Mutating a nanobody against a PilZ domain

The target is a PilZ domain-containing protein, and the sequence used here may be just one domain of it. The binder, a nanobody, sits on a patch of strands and loops where a tryptophan lies among several arginines.

Target sequence: MIEKRAAQRHRVFKGGTITFESSGISCTVRNMSAGGAAIDLDTPVTLPQSFTLSIARDDFVRNCRTVWRSDKRVGLAFVQ

Starting nanobody: DVQLVESGGGLVNPGGSLRLSCAASGRSISDILMGWFRQAPGKEREFVVAIDTKGKTYDAVSLEGRFTISRDNAKNTVYLQINSLRPEDTAVYYCASTDDGDFDFGDQESGDWYWGQGTLVTVSS

Predicted complex (target, then binder):
Amino acid sequence: MIEKRAAQRHRVFKGGTITFESSGISCTVRNMSAGGAAIDLDTPVTLPQSFTLSIARDDFVRNCRTVWRSDKRVGLAFVQ
Amino acid sequence: DVQLVESGGGLVNPGGSLRLSCAASGRSISDILMGWFRQAPGKEREFVVAIDTKGKTYDAVSLEGRFTISRDNAKNTVYLQINSLRPEDTAVYYCASTDDGDFDFGDQESGDWYWGQGTLVTVSS
């Protein structure tokens, strides 16, 4: 009996910035784990497959890829 | 508590279509998020599509729109329409639900998810 677990997910509700190419857009990070996050965008914007999420208050910067989406909510995975 | 029972799986030819059903009981599907996941042999379970209480849909990016969720509140049932079936779509398909507003479909193990038993879809190669 081996249970596979993602890292524990925390509700955070922090402001963040999505950066790709020369653009930066604001988001709200709803919850987060070591492997990924769910975010809300202020406006429905199509994100590329790869981008950077930063949370300035936490000195957090990670490369990300999209996993799932709706018009304003996006699930992302952190990449190396 | 909610109980979820999937049906409609089977053997299909490539390029075909299939509709799966998930009958819910114990809760109204109008009050909870309903979704579909799948687990191919030797792989981890992955998110396919979901629909929330307001009818907004959520899609796995990698599946490129070949999967459509719909619901019939009067029958307390959600459906998964699978089009343009490919051999790599062979998997056990699971219905799932959550009432946690902080869902992340990429991390199904850390939420309050309820799962059906699954229905097998086999696409001949």

All structures and outcomes here are computed predictions, untested by experiment. Residues are numbered sequentially along each chain, without an antibody numbering scheme.

At the start, binder F47 and V61 (framework), Y58 (CDR2), and D104 and F105 (CDR3) surround target W68. Binder D59 and V61 form backbone hydrogen bonds with target R69 and V67. Salt bridges join binder K56 to target D71, and binder D104 and D107 to target R9. Each design mutates the best design so far, and mutations carry forward only where stated.

1. The binder bearing T57Q+D102Y is predicted to underperform the starting design. Originally, binder T57 in CDR2 makes a backbone hydrogen bond with target S70, and binder D102 in CDR3 rests against target R11. The variant cannot be placed reliably. Removing an acid beside an arginine may hurt, but either mutation could be responsible.

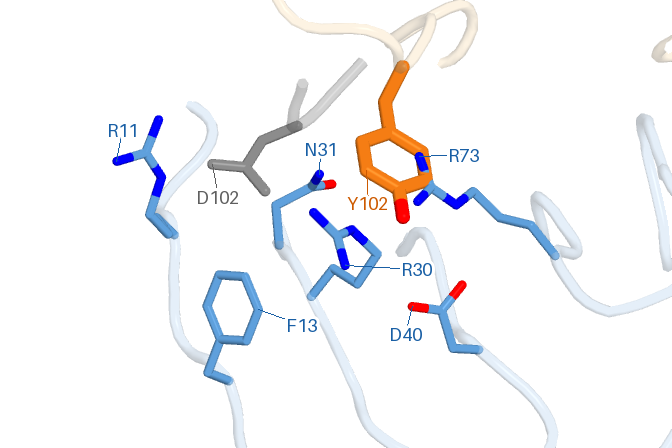
D102Y overlaid on the earlier pose, with the old side chain gray, the new one orange, and target residues including R11, R30 and N31 blue. Dashes in these pictures mark polar contacts in a single prediction; a bond that most other predictions lack is treated as absent in the text.

2. The F103S+D107S variant's engagement with the target is expected to fade. In CDR3, F103 only grazes target N31, A38, W68 and R73, while binder D107 pairs with target R9. The serines supply neither ring nor charge, and the variant has no dependable placement.

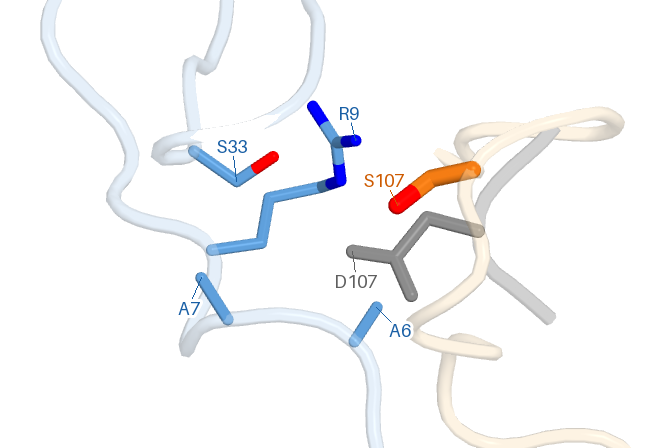
D107S overlaid on the earlier pose, near target A7, R9 and S33.

3. D102S+D107E is classed as reducing predicted affinity. Binder S102 gives up target R11 and merely brushes R9. The nanobody moves, with its E107 pairing with target R65 and its D104 also leaving target R9. New salt bridges to target E3 and K4 apparently do not compensate. Keeping a charge does not guarantee keeping its partner.

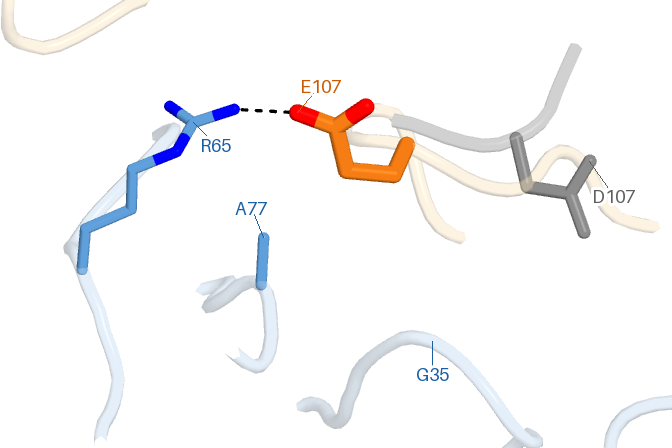
D107E with target G35, R65 and A77, the earlier binder overlaid on the variant's pose.

4. The binder bearing Y58L+G101A is predicted to fall short of the starting design. Binder Y58 lies against target W68 and S70, whereas binder G101 in CDR3 has no lasting contact. No trustworthy pose emerges. Leucine may fit the tryptophan less well than a flat ring does, or alanine may restrict the loop.

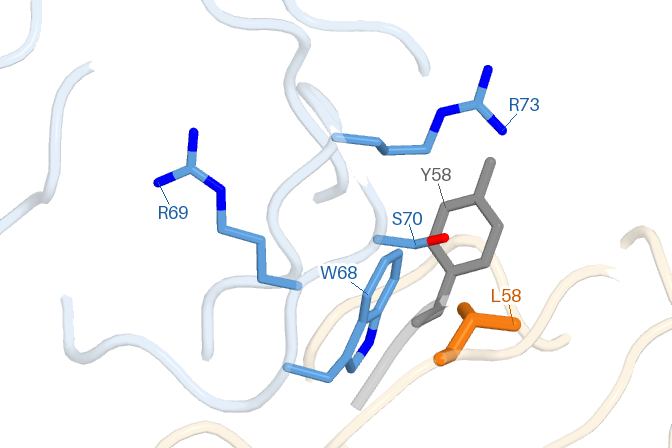
Y58L beside target W68, R69 and S70.

5. With K56R+D59Q, predicted engagement intensifies. Binder R56 keeps lysine's salt bridge to target D71 and extends its packing from target S70 to D71 and K72. Binder Q59 preserves the backbone bond to target R69, though binder T57 loses its bond to target S70. Arginine's broad, flat tip plausibly covers this loop better, but Q59 may also contribute. Both mutations carry forward.

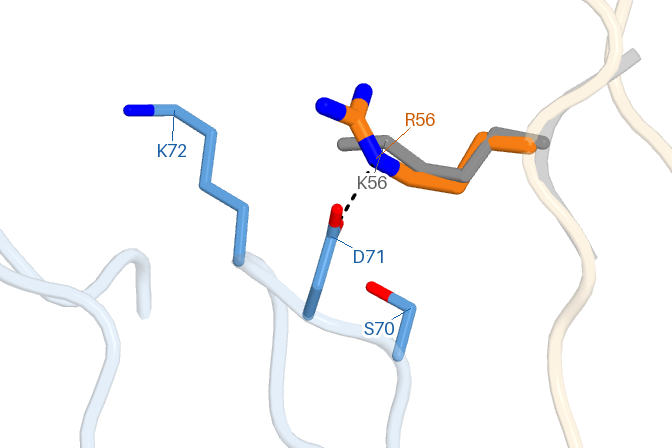
K56R beside target S70, D71 and K72.

6. Y58E+F105L is classed as greatly reducing predicted affinity. Both original aromatic side chains lean on target W68, and the variant's position is uncertain. Exchanging them for an acid and a smaller aliphatic group probably strips away much of the tryptophan's cover.

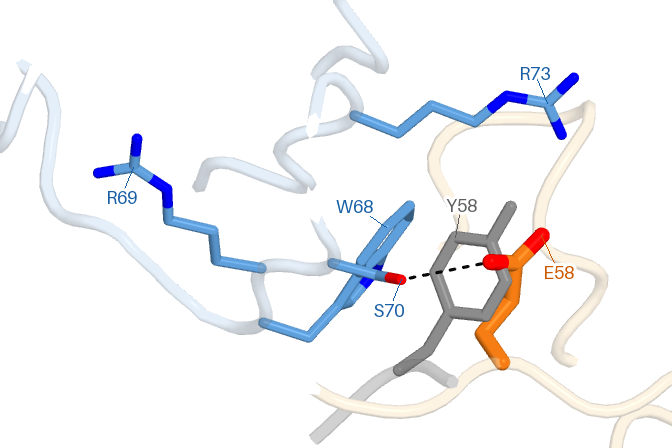
Y58E beside target W68, S70 and R73.

7. The binder bearing Y58T+S110I is predicted to fall far below the best design so far. Binder S110 in CDR3 only skims target R9, so the likelier cost is trading the ring against target W68 and S70 for a short threonine. There is no reliable pose to confirm this.

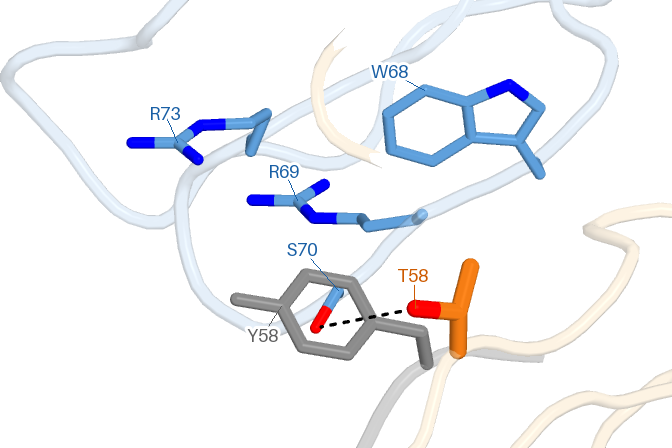
Y58T beside target W68, R69 and S70.

8. The D107Y+E109V variant's modelled engagement weakens. Binder position 107 leaves target R9 for G35, and binder V109 brushes target residues 3 to 6, where the glutamate had no stable contact. The nanobody repositions and gains a salt bridge to target R5, but its R56 and G101 lose their bonds to target D71 and R73, which may outweigh the gain.

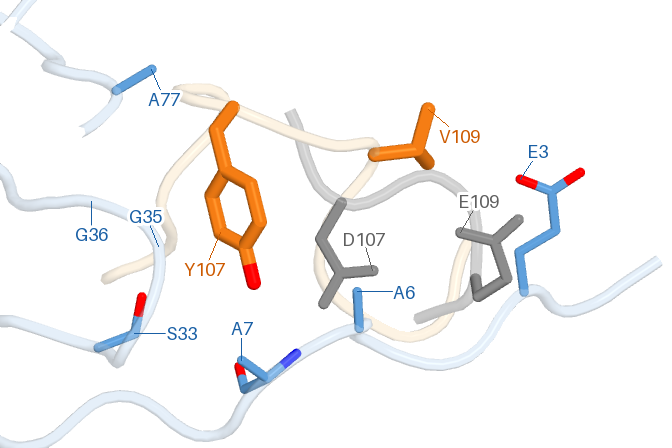
D107Y+E109V with target E3, A6 and G35, the earlier binder overlaid on the variant's pose.

9. G101K+F105L is computed to be affinity-reducing. Binder K101 loses glycine's backbone hydrogen bond to target R73, perhaps because lysine is unwelcome beside an arginine. Binder L105 trades packing against target W68 for a backbone bond to it and contact with target R9. In the altered pose, binder R56 loses its salt bridge and approaches the like-charged target R73.

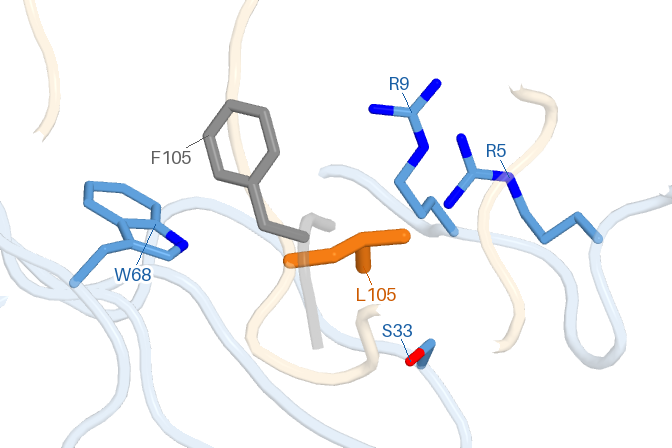
F105L with target R9, S33 and W68, the earlier binder overlaid on the variant's pose.

10. The binder bearing G101T+F103Y is predicted to underperform the best design so far. Binder Y103 stays against target R73 and adds a hydrogen bond to it. However, binder T101 loses the backbone bond to that arginine, and binder D104 comes off target A38. Glycine may allow a loop shape worth more than the added bond.

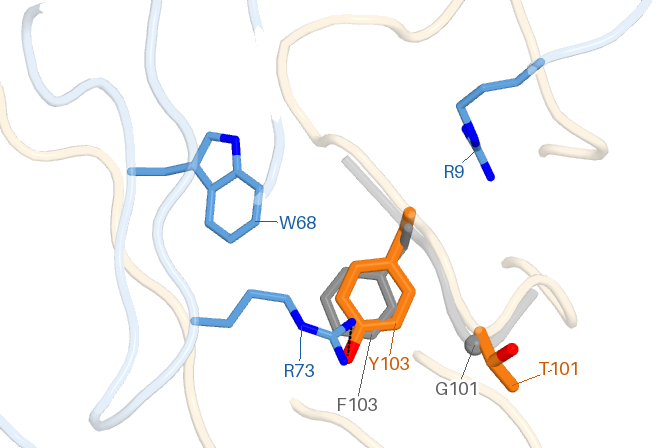
G101T+F103Y near target R9, W68 and R73.

11. With R56K+F103Y, expected engagement fades sharply. Binder K56 retains only its contact with target S70, and binder Y103 finds no steady partner. As the nanobody moves, its G101 loses target R73 and its D102 loses target R11 and R30. F103Y is also in the milder design 10, which suggests, without isolating it, that arginine matters at 56.

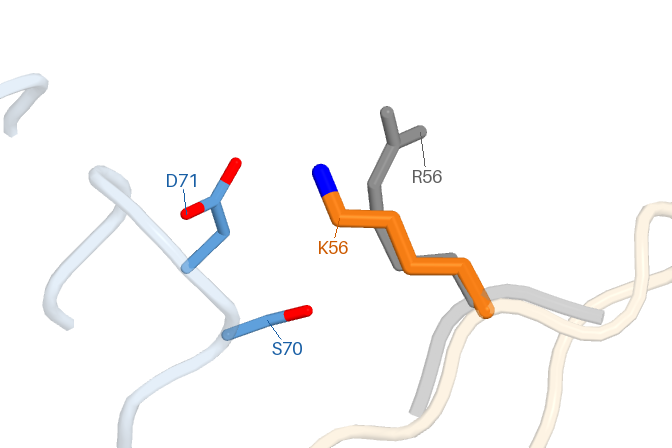
R56K with target S70 and D71, the earlier binder overlaid on the variant's pose.

12. D104N+G106N is computed to be affinity-enhancing. Binder N104 keeps the aspartate's contacts with target A38 and W68, including the hydrogen bond to the tryptophan, and adds packing against target N31. Binder N106, also in CDR3, lightly touches target V67 and W68. A neutral amide may suit position 104, where the acid no longer has a salt bridge, though the two effects cannot be separated. Both mutations carry forward.

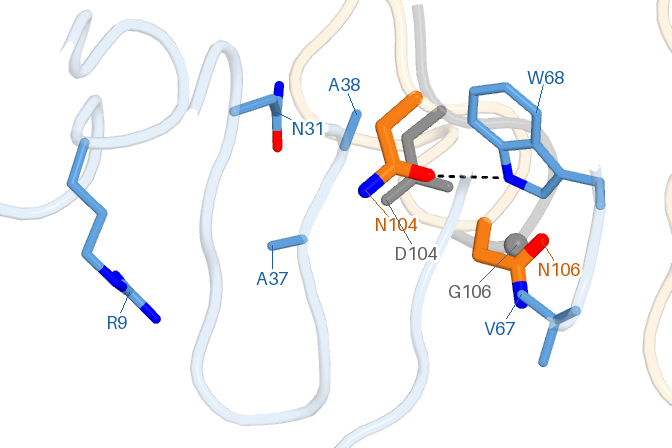
D104N+G106N near target N31, A38, V67 and W68.

13. The binder bearing F105Y+N106I is predicted to trail the best design so far by a wide margin. Binder position 105 slides from target W68 to V67, and binder I106 settles against target G35 and G36. Contacts with target D71, R73 and R11 break. The added hydroxyl or the hydrophobic isoleucine may push CDR3 out of register.

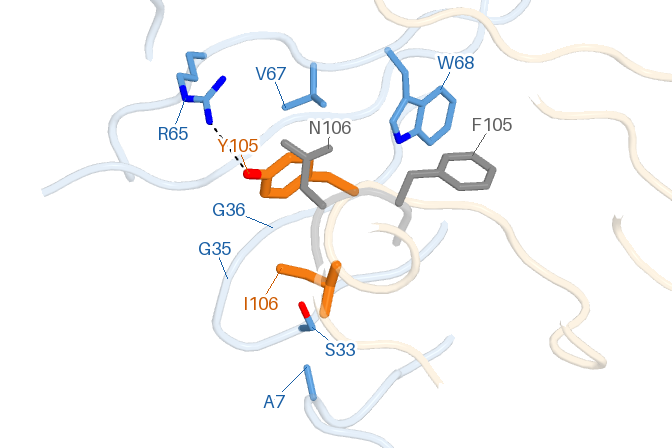
F105Y+N106I with target G35, G36, V67 and W68, the earlier binder overlaid on the variant's pose.

14. The F105I+S110M variant's predicted engagement drops steeply. Binder I105 still meets target W68, while binder M110 loses serine's faint contact with target N31. The nanobody reorients, and its R56, G101 and D102 lose interactions with target D71, R73 and R11. Hydrophobic contact alone seems insufficient at 105, where the ring's shape may help set the pose.

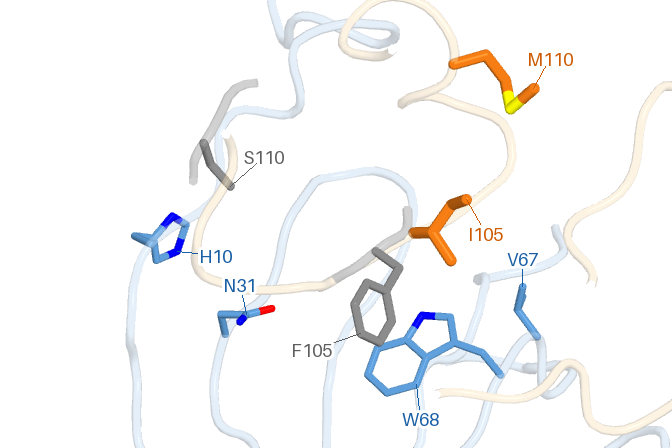
F105I+S110M near target N31, V67 and W68.

15. R56Y+D102T is classed as strongly reducing predicted affinity. Binder Y56 only skims target S70 and D71, with no salt bridge. Binder T102 keeps a backbone bond to target N31 but loses the aspartate's salt bridges to target R11 and R30 and its contact with target F13. Both mutations remove a complementary charge, which probably explains the large decline.

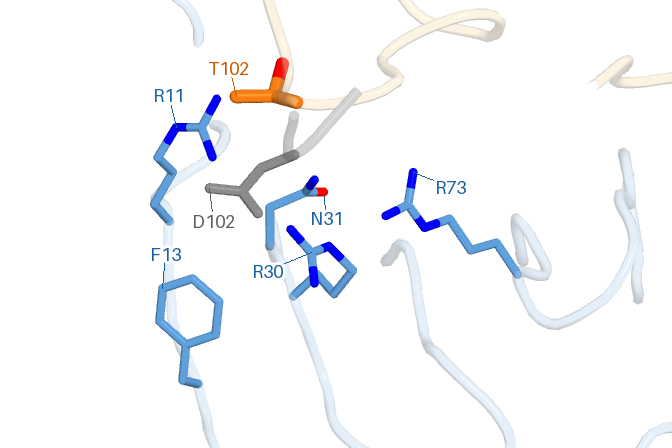
D102T near target R11, F13, R30 and N31.

16. The binder bearing F105I+N106G is predicted to do far worse than the best design so far. Binder I105 contacts target W68, and the restored glycine makes only glancing contacts. The nanobody moves, with losses at target D71, R73 and R11 as in design 14, making the shared F105I the likelier cause.

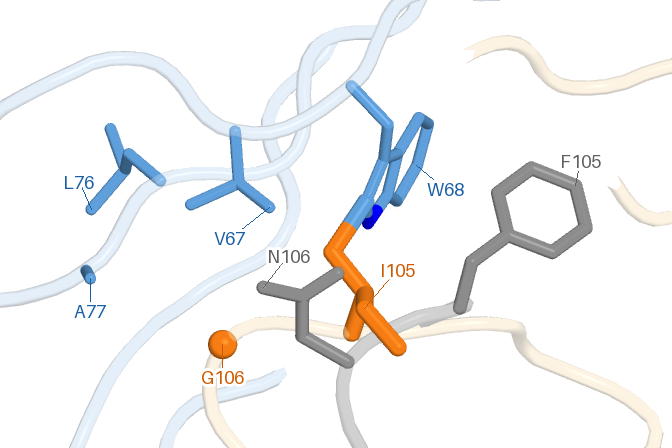
F105I+N106G near target V67, W68, L76 and A77.

17. With F105L+N106D, modelled engagement weakens greatly. Binder L105 lies against target V67 and W68, and binder D106 gains a salt bridge to target R9 and a hydrogen bond to target S33. These bonds come with a displaced pose that again sacrifices interactions with target D71, R73 and R11, apparently a poor trade.

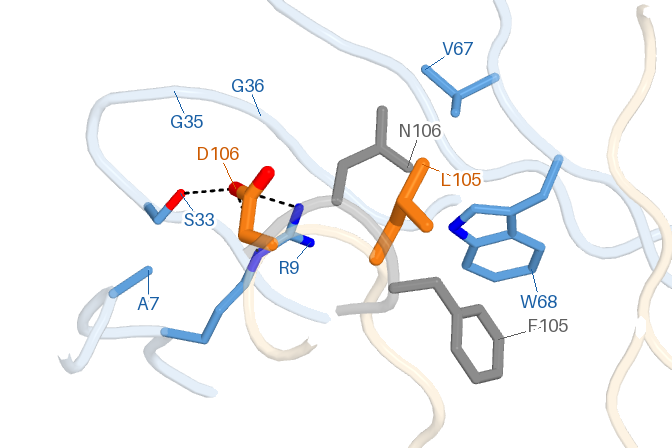
F105L+N106D with target R9, S33, V67 and W68, the earlier binder overlaid on the variant's pose.

18. R56F+F105N is computed to be strongly affinity-reducing. Phenylalanine cannot form arginine's salt bridge to target D71, and asparagine offers target W68 little hydrophobic surface. The variant cannot be positioned with confidence, plausibly because CDR2 and CDR3 each lose an anchor.

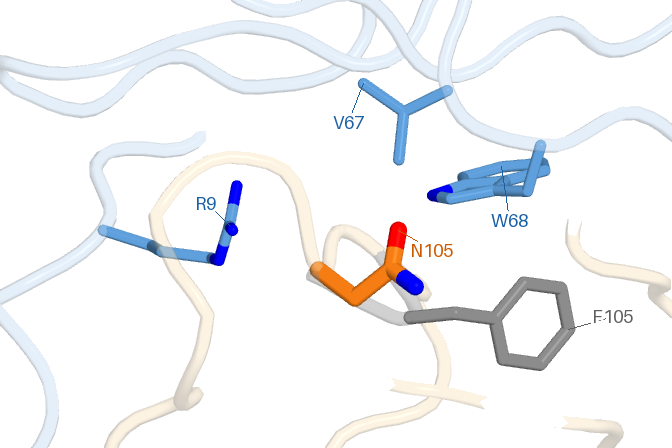
F105N near target R9, V67 and W68.

19. The binder bearing D107Y+Q108T is predicted to outperform the best design so far. Binder D107 by now only grazes target H10 and N31. Its replacement lies against target R9 and S33 and hydrogen-bonds to S33 and the target's G36 backbone. Binder position 108 has no stable contact before or after. Binder D102 gains a backbone bond to target R9, and binder N104 switches its hydrogen bond from target W68 to N31. The tyrosine looks like the main contributor, yet it also appears in design 8, so any benefit probably depends on neighboring residues. Both mutations are kept.

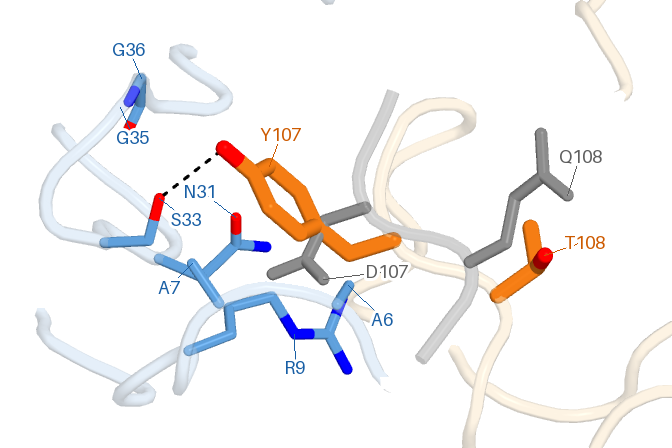
D107Y+Q108T near target R9, N31, S33 and G36.

Design 19 is the best overall. It carries K56R+D59Q+D104N+G106N+D107Y+Q108T, is predicted to be far better than the start, and has a confidently modelled interface.

Final nanobody: DVQLVESGGGLVNPGGSLRLSCAASGRSISDILMGWFRQAPGKEREFVVAIDTKGRTYQAVSLEGRFTISRDNAKNTVYLQINSLRPEDTAVYYCASTDDGDFNFNYTESGDWYWGQGTLVTVSS

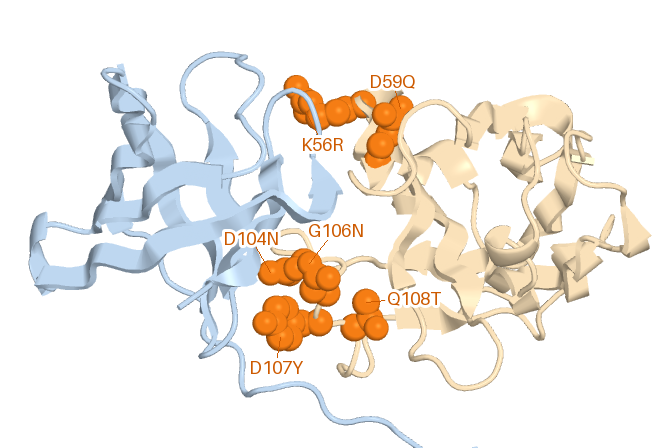
The final complex, with the target pale blue, the binder pale orange, and side chains that differ from the start as orange spheres.

Because every mutation comes paired with another, preferences at single positions are inferences. The predictions favor a binder that surrounds target W68 with F47, Y58, V61 and F105, while its residues 59 and 61 bond to the backbone of the target's strand. Around this core they favor complementary charges: binder R56 for target D71, binder D102 for target R11 and R30, and binder E64 and D100 for target R69 and R9. In CDR3 they favor keeping G101 and F103 beside target R73, asparagines at 104 and 106 for target N31 and W68, and, in that setting, tyrosine at 107 for target R9 and S33.

The predictions disfavor every tested replacement of binder Y58, G101, D102, F103 and F105, even conservative ones, as well as giving up R56. They also disfavor new contacts, salt bridges included, that come at the cost of moving the nanobody off its existing anchors.